The starting design is a nanobody with no convincing modelled position on its target, the transcriptional repressor CarH of Myxococcus xanthus.

Starting nanobody: EVQLVESGGGVVQPGGSLRLSCAASGFTFSSYAMSWVRQAPGKGPEWVSSISGSGGSTLYADSVKGRFTISRDNSKNTLYLQMNSLRPEDTALYYCAKTYVYRGGEYFDYSSQGTLVTVSS

CarH target: MAERTYRINIAAELAGVRVELIRAWERRYGVLTPRRTPAGYRAYTDRDVAVLKQLKRLTDEGVAISEAAKLLPQLMEGLEAEVAGRGASQDARPHAETWRESMLAATQAYDQPRVSDVLDEVLAALPPLKAFDEVLAPLLCDVGERWESGTLTVAQEHLVSQMVRARLVSLLHAAPLGRHRHGVLACFPEEEHEMGLLGAALRLRHLGVRVTLLGQRVPAEDLGRAVLALRPDFVGLSTVASRSAEDFEDTLTRLRQALPRGLPVWVGGAAARSHQAVCERLAVHVFQGEEDWDRLAGT

Computed backbone of the complex, before any changes:
Amino acid sequence: MAERTYRINIAAELAGVRVELIRAWERRYGVLTPRRTPAGYRAYTDRDVAVLKQLKRLTDEGVAISEAAKLLPQLMEGLEAEVAGRGASQDARPHAETWRESMLAATQAYDQPRVSDVLDEVLAALPPLKAFDEVLAPLLCDVGERWESGTLTVAQEHLVSQMVRARLVSLLHAAPLGRHRHGVLACFPEEEHEMGLLGAALRLRHLGVRVTLLGQRVPAEDLGRAVLALRPDFVGLSTVASRSAEDFEDTLTRLRQALPRGLPVWVGGAAARSHQAVCERLAVHVFQGEEDWDRLAGT
Amino acid sequence: EVQLVESGGGVVQPGGSLRLSCAASGFTFSSYAMSWVRQAPGKGPEWVSSISGSGGSTLYADSVKGRFTISRDNSKNTLYLQMNSLRPEDTALYYCAKTYVYRGGEYFDYSSQGTLVTVSS
């Protein structure tokens, strides 16, 4: 695998260091020795960018550049271990932005092994819910935005989404089994965004709720049949995609009618909050925040 | 410890404008979607707007679309809400909130303080 390199202006942008300062540091302290391309210009590696970031951080904290340069060998040993993807030692909680940037760059290069290594680092360093909230969900959102704008292809989006989905399903299987309260979770019909539903399932499992996850593409009538068989304590529905008020009301009416009248029905997602009055008229609870998790869990 | 401090509220005439700010600390700001939520006297919380961690995606309640603009500056850990063409029904206590999942399954963690916006003729 060829090592990625950058021209000085890109390295400066990535590290948050002005070009003239990079040149001064190279010249005066010898902290970098970038290779030259066949065209004759300097090529900065990911390691060179990491060096620049460390020097920037230390000097921003008031450390003299001469002292920061003396600390580099020890700091770079730790960074090389982290970059290699081996299990990090304690207090090795890399900035969530760094993990997302690494996975995004790997996604752009179709570097599936690198995406996998970074995912392993994240899951080793963070508890499951924090990993989802701080790294995985934001990554998928960023990837989706880039796909919509055309800066990522559909193949790149699929590569990372499938890998993240696989790890999220694994986290769900490893989560504690619920011993009381039973929730059935599904997306709205034709809703394709299921990552929020998987995140809700994971959180409910960690609160002790038994979860039956039906996922996407469940017709209202089939949801009704499943609910009659399972006799859950509640149904949780997810809807993210923008909907007209009329479409939302028609869909929610069909869902409500398919379910027992006394069964609590909760709906979450941005589209639900946009249509709170409709939910209230149909006796459907809109998920608002932290206290609602406790209500769902019966705690 | 998560801390969210709202500011920029005040009294304004109908049709006026205000810009709310929210200073965030105690968490990785850029990792989280952020939301504005408001609570009118005697009513429950009402979601107003959300913005993704990157700032690339925004969502608005129908009642504020076209009048309000949410934005963020990740270098300053600050969330903003530009409110134009204000109406008396916009009178409320406004909170910023950390949103755990942007695209469904979202829930809020917000301060008890908020900033008051009063729109009166």

All structures here are computed, and each outcome reflects a prediction about the interface rather than a measured affinity. Residues are numbered sequentially along each chain, not by an antibody scheme.

## Position 47

Does the smaller aromatic ring of W47Y help? Predicted binding is unchanged. Neither version settles on CarH, so the starting design remains the current lead.

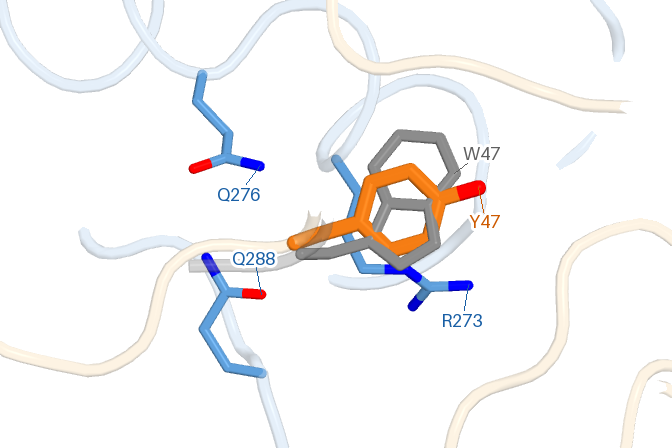
W47Y is overlaid near target R273, Q276 and Q288, with the old side chain gray, the new orange and the target blue. Dashes in these pictures mark polar contacts in a single prediction; the text follows the consensus of the predictions, so the two can differ.

## Positions 103, 104 and 106

What if R103W, G104Y and E106G remove charges from the third binding loop and add rings? Computed binding stays just as poor. There is still no reliable placement, and the mutations are dropped.

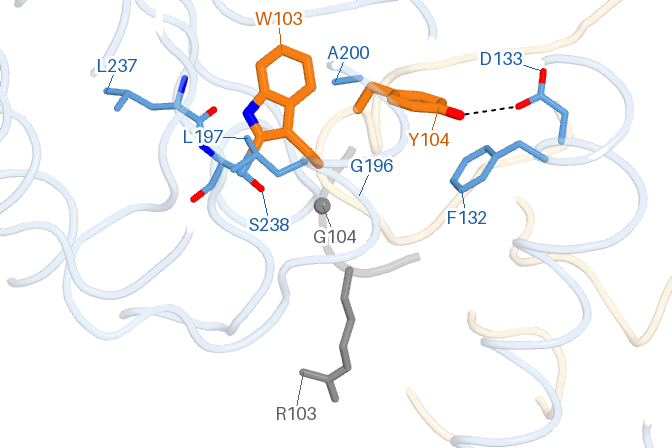
R103W and G104Y are overlaid near target F132, G196, A200 and L237.

## Positions 100 and 104

How does Y100K fare alongside G104Y? Predicted binding is again unchanged. The nanobody has no dependable contacts to interpret, and the starting design stays.

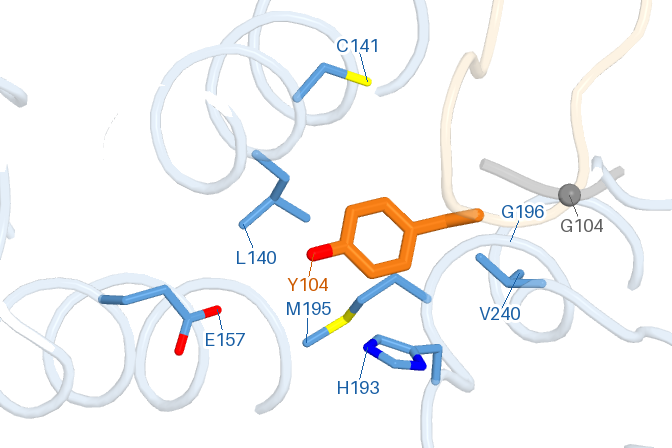
G104Y appears near target H193, M195 and V240.

## Positions 99 and 103

What happens when T99D accompanies R103W? The modelled interface improves greatly, and this candidate becomes the current lead. The nanobody now has a defined position, with its D99 forming a salt bridge to target R273. Its W103 lies in a largely hydrophobic pocket that includes target L185, A200, L237, F287 and W293.

Such a pocket should suit an indole ring better than a charged arginine. Yet R103W does not rescue the earlier triple mutant, so its benefit appears to depend on its neighbours.

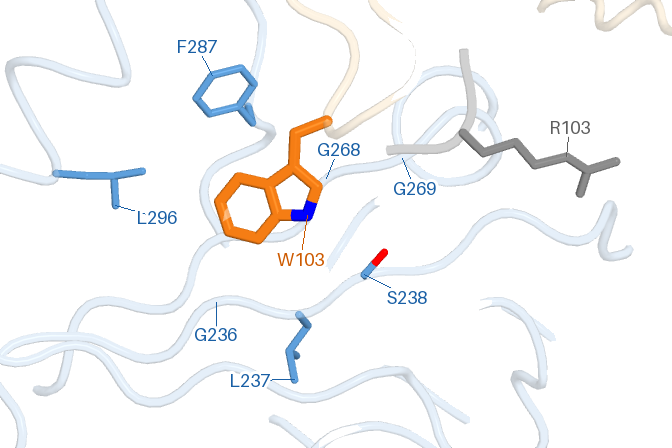
R103W is overlaid among target L237, G268, F287 and L296.

## Positions 27 and 103

What comes of making two aromatic residues polar with F27E and W103N? Computed binding falls sharply, and the candidate is discarded. The defined placement disappears. Binder F27 has no lasting contact to lose, so the likelier cause is that small, polar asparagine cannot fill the tryptophan's pocket, though F27E may contribute.

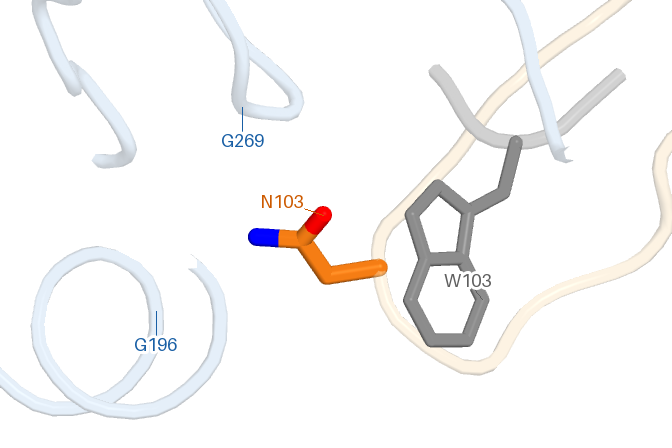
W103N is overlaid near target G196 and G269.

## Position 101

Does enlarging a side chain with V101Y matter? Predicted binding is slightly improved, and the mutation is kept. Valine touches target A137, while tyrosine also reaches P138 and C141 on the same helix. The ring's broader packing plausibly explains the gain.

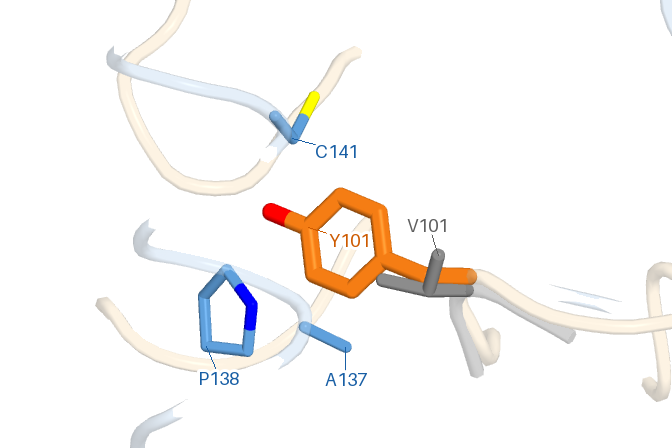
V101Y appears beside target A137, P138 and C141.

## Positions 104 to 106

What do G104Y, G105R and E106G achieve together? Predicted binding is essentially unchanged, so the current lead stands. The nanobody shifts, and its Y104 rests against target H193, M195, G196 and V240. However, binder E106's salt bridge to target R273 is gone, and binder R105 brings a like charge near that arginine. Gains and losses may cancel.

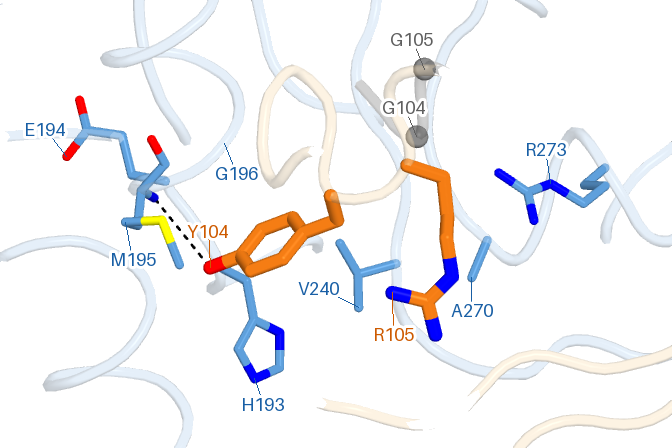
G104Y and G105R are overlaid near target H193, M195, V240 and R273.

## Positions 104 and 111

And if G104Y is paired with S111K? Computed binding probably goes down, and neither mutation is kept. Binder position 111 makes no lasting contact either way. This time Y104 lies against target R273, F287 and Q288, while binder E106 loses its bonds to R273 and Q288. The ring may be displacing its own loop.

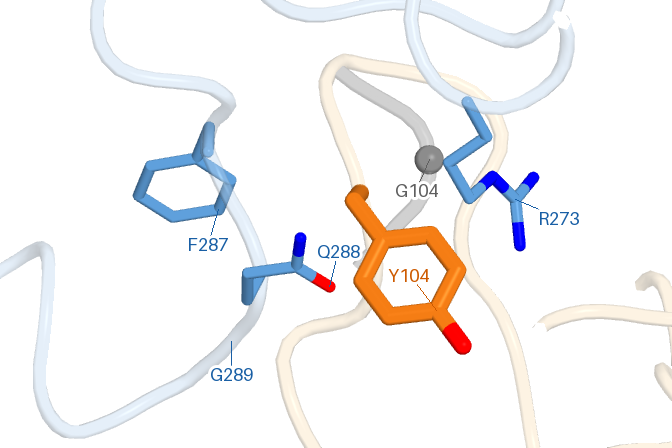
G104Y appears beside target R273, F287, Q288 and G289.

## Positions 105 and 106

How do G105R and E106G behave with G104 left alone? The modelled interface is about as good as before, and the current lead stays. Binder R105 forms a salt bridge with target E145, but the bridges from binder D99 and E106 to target R273 vanish, suggesting an even trade.

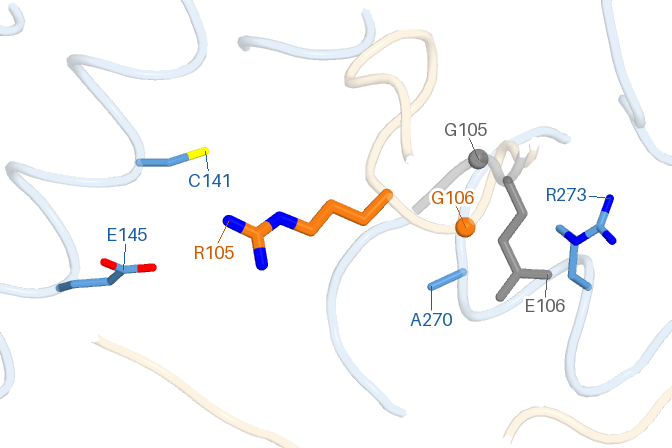
G105R and E106G are overlaid near target C141, E145, A270 and R273.

## Positions 57 and 106

What about combining S57R with E106G? Predicted binding is improved, and both mutations join the current lead. Binder S57 hydrogen-bonds to target E145, whereas the longer, positive arginine lies along E145 and forms a salt bridge with E148.

Glycine at 106 gives up the bridge to target R273, but the nanobody shifts and its W103 gains contact with target L204 and a backbone hydrogen bond to G196. Charge pairing, a better-seated loop or both could be responsible.

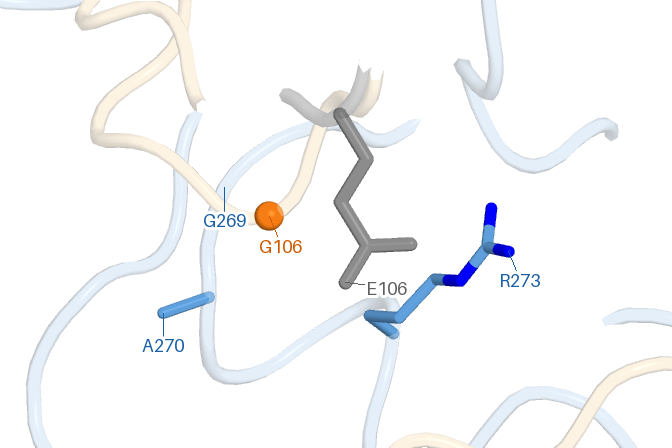
E106G is overlaid near target G269, A270 and R273.

## Positions 47, 55 and 108

Where do W47Y, G55S and F108M take the design? Together they are predicted to impair binding, and are dropped. Binder position 47 has no steady contact. The new S55 hydrogen-bonds to target E145, but binder S52 and S54 stop doing so. Methionine only grazes target R273, where phenylalanine offers a flat ring for packing. Either loss could matter.

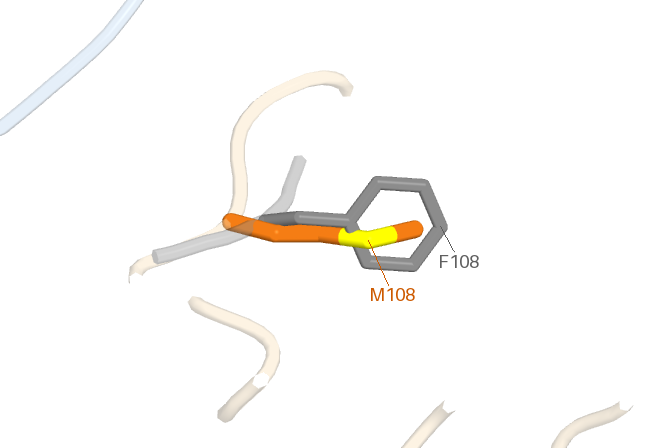
F108M is overlaid with no target residue close enough to draw.

## Positions 100 and 105

Does adding positive charge through Y100K and G105R pay off? The modelled interface deteriorates severely, so the current lead holds. Binder K100 and R105 form salt bridges with target D133 and E145, respectively, which looks attractive. Elsewhere, binder T28 trades target P94 and E134 for E97, and binder S30 loses its hydrogen bond to target R100. These contacts do not fully explain so large a drop.

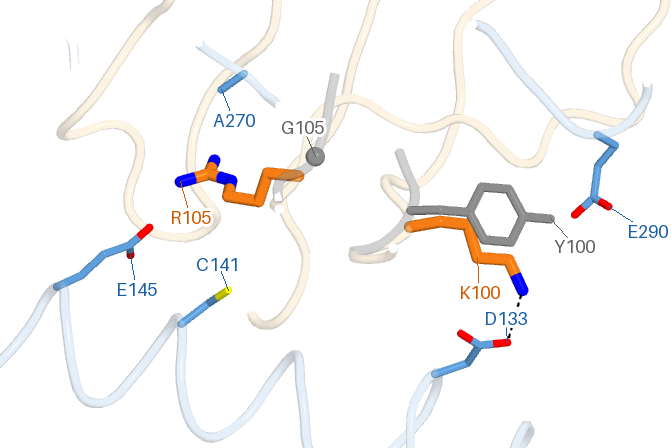
Y100K and G105R appear near target D133, E145, A270 and E290.

## Positions 100 and 101

What follows from Y100R with Y101T? Predicted binding is reduced, and the pair is set aside. The new arginine bridges to target D133 and E290 but approaches positive R203. Threonine keeps target C141 while giving up F132, A137 and P138, and binder Y102 loses its packing against target D133, R203 and W293. Lost aromatic packing may outweigh the new bridges.

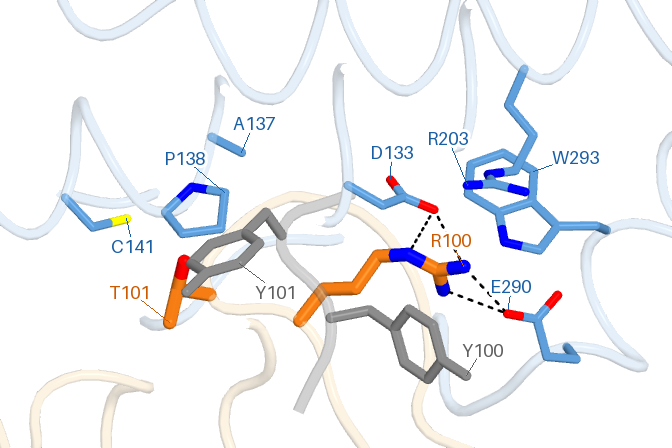
Y100R and Y101T are overlaid near target D133, C141, R203 and E290.

## Positions 104 and 108

How does G104Y do with F108M? Computed binding goes down, and the candidate is not kept. Tyrosine reaches target L140, C141 and M195 but loses the glycine's backbone hydrogen bond to target A270. Binder position 108 exchanges target R273 for Q288. The nanobody shifts, and the new contacts apparently fail to compensate.

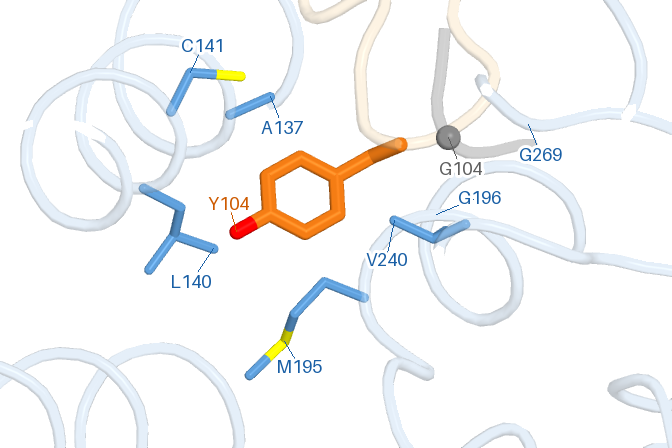
G104Y appears among target L140, C141, M195 and V240.

## The resulting design

The best design overall carries S57R, T99D, V101Y, R103W and E106G. Its predicted binding is greatly improved over the start, although the modelled interface is only moderately certain.

Final nanobody: EVQLVESGGGVVQPGGSLRLSCAASGFTFSSYAMSWVRQAPGKGPEWVSSISGSGGRTLYADSVKGRFTISRDNSKNTLYLQMNSLRPEDTALYYCAKDYYYWGGGYFDYSSQGTLVTVSS

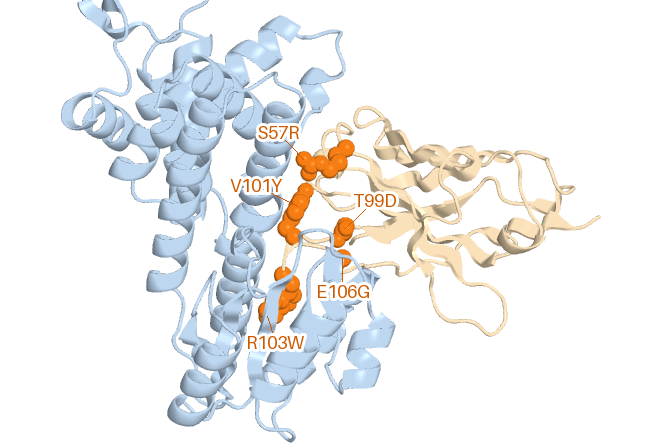
The final complex shows CarH in pale blue and the nanobody in pale orange, with mutated side chains as orange spheres.

## What CarH asks of a binder

The predictions favor an aromatic third loop. Binder W103 fills the hydrophobic pocket, Y101 covers the target helix around A137, Y102 lies against target F132 and R203, and Y107 and F108 meet target F287 and R273, respectively. Glycines at binder positions 104 to 106 appear to let the backbone approach target G269 and A270.

Around this core, the models favor polar partners: binder T28, S30 and S31 for target E97, R100 and E134, binder S52 and S54 for target E145, and binder R57 for target E148. Binder D99 is retained, though its early salt bridge is not among the final contacts.

The predictions argue against shrinking the aromatics at binder positions 101, 103 and 108 or placing a positive charge at 100, with the caution that each is tested only alongside other mutations. No candidate with tyrosine at 104 or arginine at 105 improves predicted binding, and an extra salt bridge is no assurance of a gain when existing contacts are lost.